Interviewer: The target is an SCP2 domain-containing protein from the Asgard group, possibly just one domain of it.

Target sequence: MIASKLYNFLEGYFPNNPGLMNFLKPGAMWEYIIKSPNLDGEQSQTVLTFHLLKQSDDSLEMVEGPAPAKPDLILYFTEKAILNIITGSPPAEQYYDLYRKIMTHPTEDMDIDYKINKSRLKLWRKGYRLWSKIYKFSHIRR

Starting minibinder: DEEERERRKRLYLDFLEYFRKALEEEENESRKAVLKEIIEFLEDELEDLDSGDEDFFSGVHPSFEDMFLDAMEEYEEEVRESQ

Here is the predicted structure of the unmutated complex.
Amino acid sequence: MIASKLYNFLEGYFPNNPGLMNFLKPGAMWEYIIKSPNLDGEQSQTVLTFHLLKQSDDSLEMVEGPAPAKPDLILYFTEKAILNIITGSPPAEQYYDLYRKIMTHPTEDMDIDYKINKSRLKLWRKGYRLWSKIYKFSHIRR
Amino acid sequence: DEEERERRKRLYLDFLEYFRKALEEEENESRKAVLKEIIEFLEDELEDLDSGDEDFFSGVHPSFEDMFLDAMEEYEEEVRESQ
Repeated sequence: MIASKLYNFLEGYFPNNPGLMNFLKPGAMWEYIIKSPNLDGEQSQTVLTFHLLKQSDDSLEMVEGPAPAKPDLILYFTEKAILNIITGSPPAEQYYDLYRKIMTHPTEDMDIDYKINKSRLKLWRKGYRLWSKIYKFSHIRR
Repeated sequence: DEEERERRKRLYLDFLEYFRKALEEEENESRKAVLKEIIEFLEDELEDLDSGDEDFFSGVHPSFEDMFLDAMEEYEEEVRESQ
């Protein structure tokens, strides 16, 4: 899919789903890196980069390009993975259920990974402990 | 392993003792608030360590020194800002 078309499709979902960052304080910021499949003999390449910023308790901003400052999390999806999750416009709990299924049973074209990009104290201060327990991020590891 | 978990627990208790003593001696209200927050964080970490479930944020090895240094940095920033 062309990067601009992919971005527009994702922009139809993420700003309308502030529940993804429930329990986090305003200022929480995630960078998304959408990858081509990691196929034998061909290295995976970045298709699209964007970031989400929680502006207020009920507002997520989506902006194309890398985060302007150090993000809290860096999230890696294959194109098929992120599209598979958001196609039904799921609410946050269903989004994280689908995320967890792909994370635990990945394929070459359906894969997810993430990087924790700030210290535990800084993330704890922003509400990630409760967020991770509610959405079961402690159980995402295989 | 069980030995590593017990070692981490002892270090968390040492960190708690340090910051609890600092709180007892602190007189500035905004610096006390930061110390209380650090203590609460360490208590939460200790609780999560004892639960036995794998924690999202306990992934590949927060160094014990990193946790202490983060907490010290937060407190030192508040000391500077409250001057």

Designer: All structures and changes in binding here are predicted, not measured.

Interviewer: Round one makes Glu47Pro in the binder's second helix, with Glu54Phe and Asp55Asn in the following loop. What happens?

Designer: Predicted binding is reduced. Glu47 and Asp55 lose their salt bridges to target Arg129 and Arg120, and binder Glu45 switches from Arg120 to Arg129. Phe54 finds no lasting partner. Removing acids opposite a basic surface probably hurts, and proline may strain the helix. The starting design remains the parent.

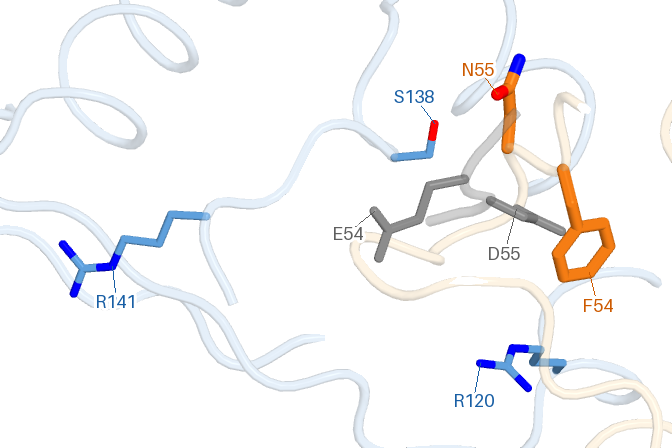
Asp55Asn and Glu54Phe near target Arg120, Ser138 and Arg141, with old side chains gray, new ones orange and target residues blue. Each close-up shows one of several predicted models, with close polar atoms joined by dashes; the description keeps to bonds found in a majority of the models.

Interviewer: What about Glu37Thr and Glu45Ser, both in the second helix?

Designer: This is a poorer predicted binder. Thr37 still rests against target Trp124 and Arg125 but cannot form the glutamate's salt bridge to Arg125. Ser45 gives up the bridge to target Arg120 and gains nothing. Either lost charge pair could matter.

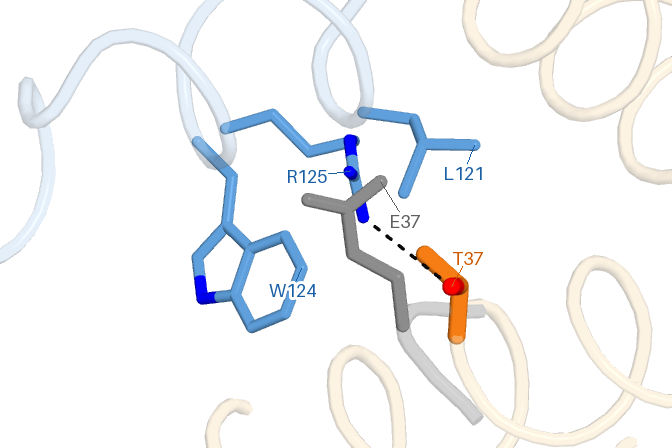
Glu37Thr beside target Leu121, Trp124 and Arg125.

Interviewer: Round three combines Phe41Leu in that helix with Glu54His in the loop.

Designer: The pair is predicted to be very damaging, and no reliable complex emerges. In the parent, Phe41 lies against target Arg120, Leu121 and Trp124, whereas Glu54 has no persistent contact. I suspect leucine cannot replace the broad aromatic ring, though the substitutions aren't separated.

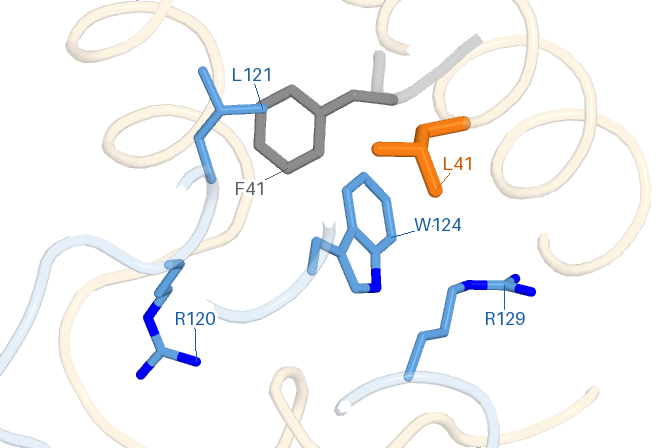
Phe41Leu with target Arg120, Leu121, Trp124 and Arg129.

Interviewer: And Glu40Leu in the second helix, with Ala71Trp in the third?

Designer: They are expected to reduce affinity sharply, leaving the binder's placement uncertain. Glu40 lies against target Trp124, and Ala71 just grazes target Leu121. A bulky tryptophan might not fit there, but without a dependable structure that is conjecture.

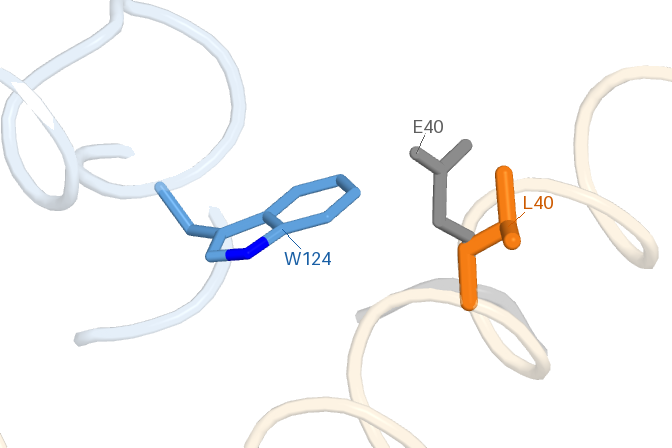
Glu40Leu next to target Trp124.

Interviewer: Round five changes two loop residues, Phe56Trp and Pro62Phe.

Designer: Predicted binding is improved, and this becomes the parent. Phe56 sat against target Leu73, Tyr114, Ile116, Ser132 and Phe137. Trp56 instead lies along target Arg120, Trp124, Tyr128, Arg129 and Lys133, with a backbone hydrogen bond to Ser132. Its larger ring plausibly suits those aromatic and long, positively charged side chains.

Binder Phe57 now occupies a hydrophobic pocket formed by target Leu73, Ile116, Leu123, Tyr128, Trp131 and Phe137, so the two rings cover neighboring patches. Phe62 contacts target Arg120, as the proline did, and may share the credit.

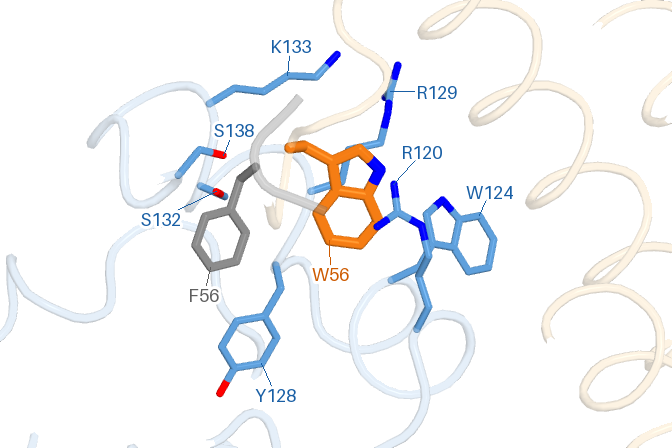
Phe56Trp, with the old binder overlaid on the new pose, among target Arg120, Trp124, Tyr128, Arg129 and Lys133.

Interviewer: How do Asp55Pro and Ser58Glu fare in the same loop?

Designer: They are predicted to be deleterious. Position 55 only brushes target Ser138 before and after. Ser58 made backbone-mediated hydrogen bonds with target Tyr114, Ser138 and His139, while Glu58 merely skims Ile116 and Arg141. Binder Trp56 also loses its bond to target Ser132, which suggests a disturbed loop conformation.

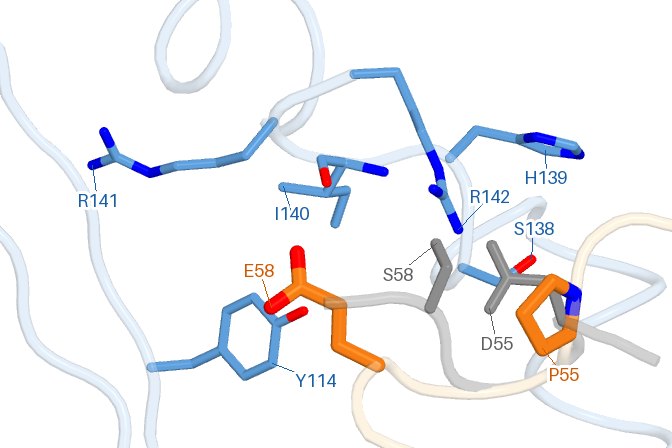
Ser58Glu and Asp55Pro near target Tyr114, Ser138, His139 and Arg141.

Interviewer: Round seven pairs Phe57Tyr in the loop with Glu78Asp in the third helix.

Designer: That gives a far poorer predicted binder, with no trustworthy pose. Glu78 has no stable target contact in this parent, so suspicion falls on position 57. Tyrosine adds a hydroxyl, which is costly to bury in a hydrophobic pocket without a hydrogen-bonding partner.

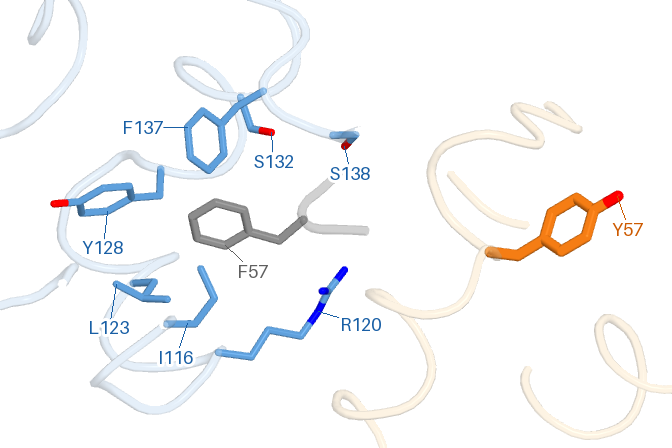
Phe57Tyr overlaid on the parent's pose, with target Ile116, Leu123, Tyr128 and Phe137.

Interviewer: Next come Glu40Leu and Asp44Arg in the second helix, plus the reversion Trp56Phe.

Designer: Predicted binding is greatly reduced. Leu40 keeps the contact with target Trp124. Asp44, however, hydrogen-bonded to Trp124 and paired with target Arg129, and Arg44 loses both interactions while bringing positive charges together. Phe56 moves back toward target Ile116 and Phe137, leaving the tryptophan's patch. Both repulsion and lost coverage probably contribute.

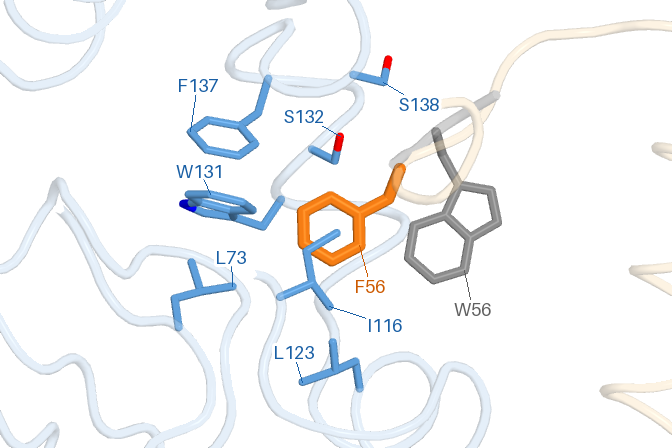
Trp56Phe with target Ile116, Trp131, Ser132 and Phe137.

Interviewer: What does round nine give, with Phe41Met, Asp55Asn and Trp56Gln?

Designer: The set is predicted to be severely damaging, and no convincing complex forms. Asp55 has little contact to lose here, but Phe41 and Trp56 both lie against target Arg120 and Trp124. Flexible methionine and polar glutamine presumably cannot supply the same flat packing surfaces.

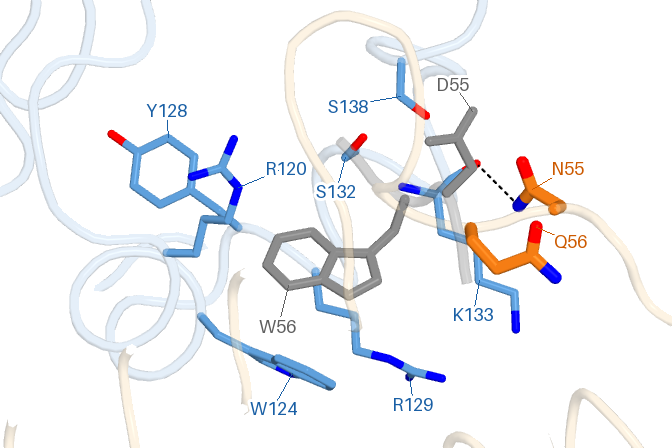
Trp56Gln and Asp55Asn near target Arg120, Trp124, Tyr128 and Ser138.

Interviewer: Then Asp53Leu in the loop, with Ala71Gly and Glu74Ile in the third helix?

Designer: These are expected to reduce affinity. Leu53 loses the aspartate's salt bridge to target Lys133. Ile74 touches target Leu121 and Arg125, but the bridge to Arg125 is gone. Gly71, like alanine, hardly reaches Leu121 and may loosen the helix. A new hydrogen bond from binder Asp70 to target Ser119 apparently doesn't compensate.

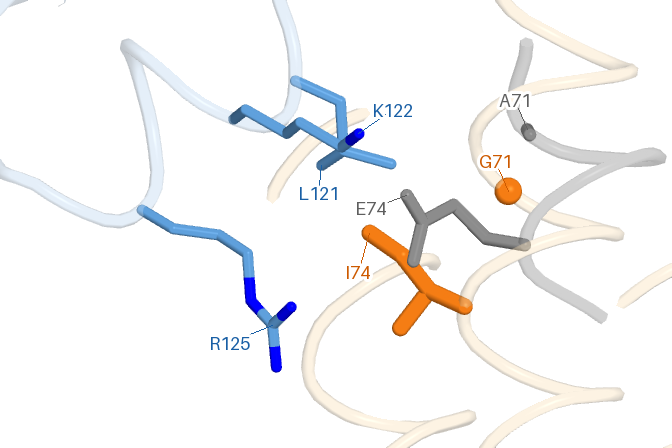
Glu74Ile and Ala71Gly facing target Leu121, Lys122 and Arg125.

Interviewer: Round eleven makes Lys32Arg and Glu37Ile in the second helix, and Ser58Glu in the loop.

Designer: The combination is predicted to be beneficial and becomes the new parent. Position 32 stays out of steady contact. Ile37 leans on target Arg125, giving up the salt bridge and the Trp124 contact, but binder Glu40 now pairs with Arg125. Glu58 retains only the backbone bond to target Ser138. Elsewhere, binder Phe57 adds contact with target Ser132 and Asp70 bonds to target Ser119, while Glu74 loses its Arg125 bridge.

With gains and losses mixed, the contacts don't single out a cause. Ser58Glu also appeared in the unfavorable sixth round, so its companions seem to matter.

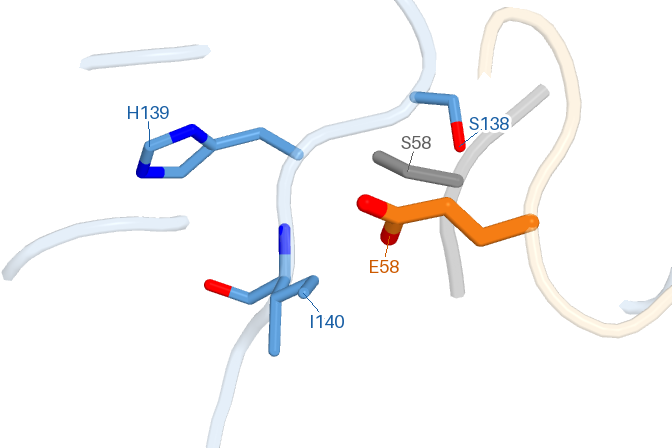
Ser58Glu beside target Ser138, His139 and Ile140.

Interviewer: How about Phe57Tyr together with Gly59Tyr and Ala71Gly?

Designer: This is a much poorer predicted binder, and its pose shifts. Tyr57 touches target Ile116, Arg120 and Leu123 but no longer reaches Leu73, Tyr128, Trp131 or Phe137. Tyr59, in the loop, makes no lasting contact, and Gly71 packs less against target Leu121. As in round seven, the pocket seems to disfavor the hydroxyl.

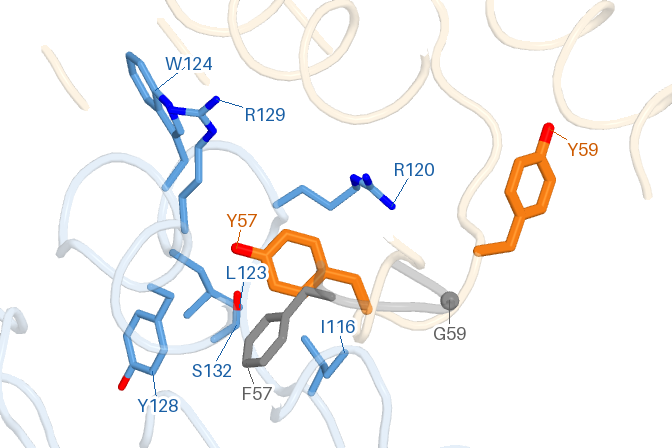
Phe57Tyr and Gly59Tyr near target Ile116, Arg120, Leu123 and Tyr128.

Interviewer: Round thirteen has Gly59Tyr and Val60Gln in the loop, with Phe64Pro in the third helix.

Designer: Predicted binding is essentially unchanged, so the parent stays. Tyr59 now meets target Arg120. Gln60 trades valine's contact with target Ile116 for Ser119, and hydrogen-bonds to the Arg120 backbone. Position 64 stays off the interface. Extra contacts need not mean an advantage, and since Tyr59 is tolerated here, it is a less likely cause of the previous loss.

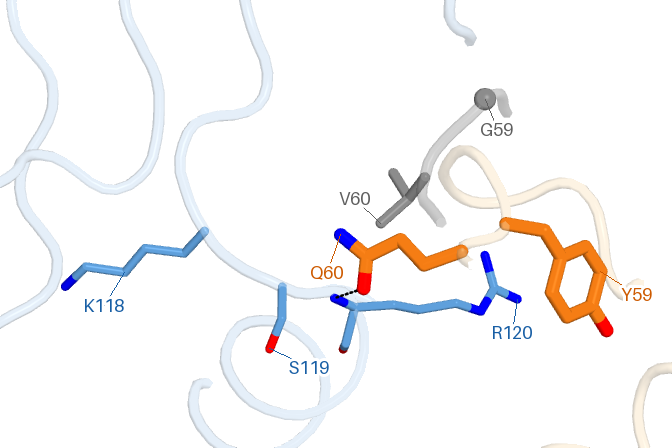
Val60Gln and Gly59Tyr, with the old binder overlaid on the new pose, beside target Lys118, Ser119 and Arg120.

Interviewer: What follows from Trp56Gln and Phe57Gln, with Asp70Glu in the third helix?

Designer: They are expected to reduce affinity drastically, and the binder has no dependable placement. Both central loop rings become polar amides, probably stripping away much of the hydrophobic contact. The longer Glu70 might also upset the aspartate's fit against target Ser119, Leu121 and Lys122.

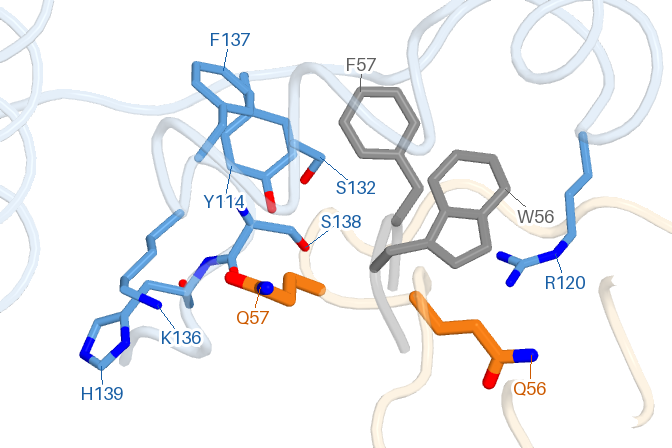
Phe57Gln and Trp56Gln overlaid on the parent's pose, near target Arg120, Ser132 and Phe137.

Interviewer: Round fifteen tries Phe57Ile, Glu58Asp and Ala71Gln.

Designer: The predicted effect is strongly deleterious. Ile57 keeps the backbone bond to target Arg120, but of the pocket residues it reaches only Ile116. Asp58 loses the bond to target Ser138, while Gln71 adds contact with target Arg125. Hydrophobicity alone seems insufficient at 57, where the ring's shape and reach probably count too.

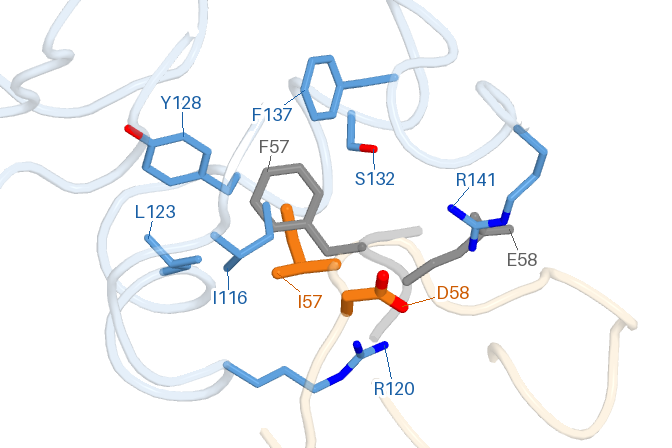
Phe57Ile and Glu58Asp near target Ile116, Arg120, Phe137 and Arg141.

Interviewer: And Phe41Pro, Phe57Ala and Glu78Thr?

Designer: Predicted binding is heavily reduced, with no credible pose. Proline removes the ring facing target Leu121 and Trp124 and may kink the second helix. Alanine is too small to fill the pocket. Threonine also removes the salt bridge that Glu78 makes to target Arg125 in this parent. Any of these could contribute.

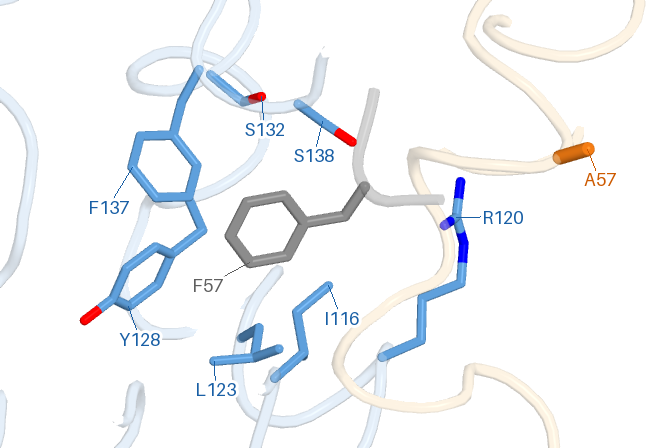
Phe57Ala overlaid on the parent's pose, with target Ile116, Leu123, Tyr128 and Phe137.

Interviewer: Round seventeen combines Glu45Ala and Glu47Asp with Phe57Val.

Designer: These are predicted to be highly damaging, and the binder shifts position. Val57 makes no sustained target contact. Ala45 loses the salt bridge to target Arg120, and Asp47, still acidic but shorter, loses the one to target Arg129. Pocket filling and charge pairing disappear together, so I can't divide the blame.

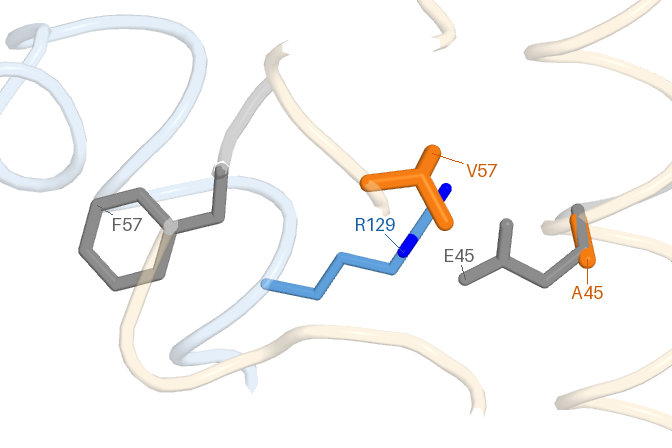
Phe57Val and Glu45Ala, with the old binder overlaid on the new pose, and target Arg129.

Interviewer: What about Phe41Leu, with Glu74Pro and Glu78Arg in the third helix?

Designer: The result is a far poorer predicted binder, without a reliable structure. Leucine again replaces the ring at 41. Proline may distort the helix where Glu74 meets target Lys122 and Arg125, and Arg78 could turn attraction to Arg125 into repulsion.

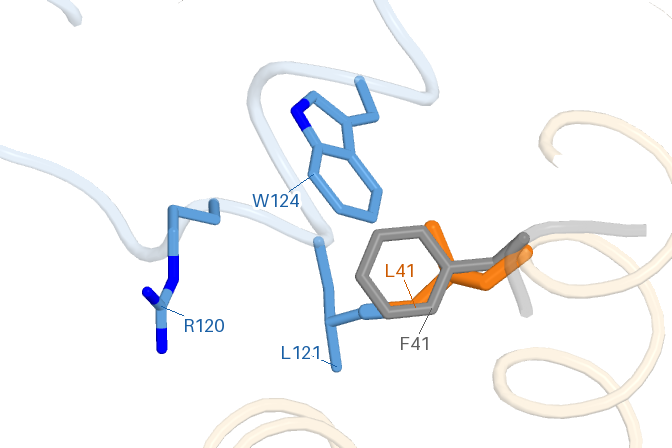
Phe41Leu against target Arg120, Leu121 and Trp124.

Interviewer: Which design comes out best overall?

Designer: The one from round eleven, carrying Phe56Trp and Pro62Phe along with Lys32Arg, Glu37Ile and Ser58Glu. It is a far better predicted binder than the start, with a confidently modelled interface.

Final sequence: DEEERERRKRLYLDFLEYFRKALEEEENESRRAVLKIIIEFLEDELEDLDSGDEDWFEGVHFSFEDMFLDAMEEYEEEVRESQ

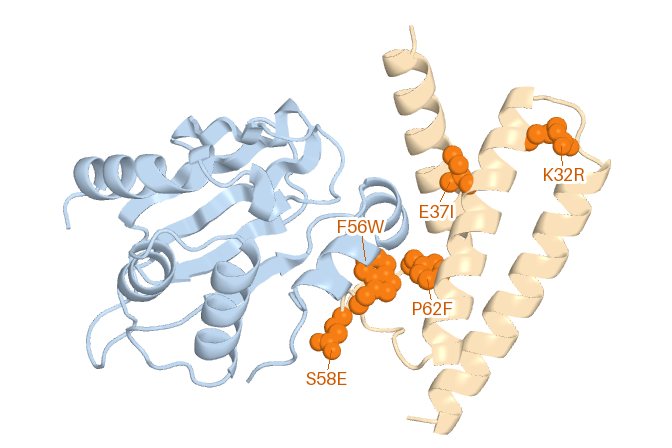
The whole final complex, with the target pale blue, the binder pale orange and side chains that differ from the start as orange spheres.

Interviewer: So what does this target want from a binder?

Designer: The predictions favor an aromatic core surrounded by acids. Binder Phe57 fills the pocket around target Leu73, Ile116, Leu123, Tyr128, Trp131 and Phe137. Trp56 covers the adjoining patch by target Trp124 and Arg129, and Phe41 lies against target Arg120, Leu121 and Trp124. Every variant replacing one of these rings fares much worse, although each carries other substitutions too.

Around them, the favored design pairs binder Glu45 with target Arg120; Asp44, Glu47 and Asp48 with target Arg129; Asp48 also with target Lys133; Glu40 and Glu78 with target Arg125; and Glu73 with target Lys122. Binder positions 37, 59 and 60 appear more adaptable. The predictions argue against smaller or more polar replacements for the core rings, even tyrosine at 57, against positive charges facing the target's arginines, and against prolines within the contacting stretches of helix.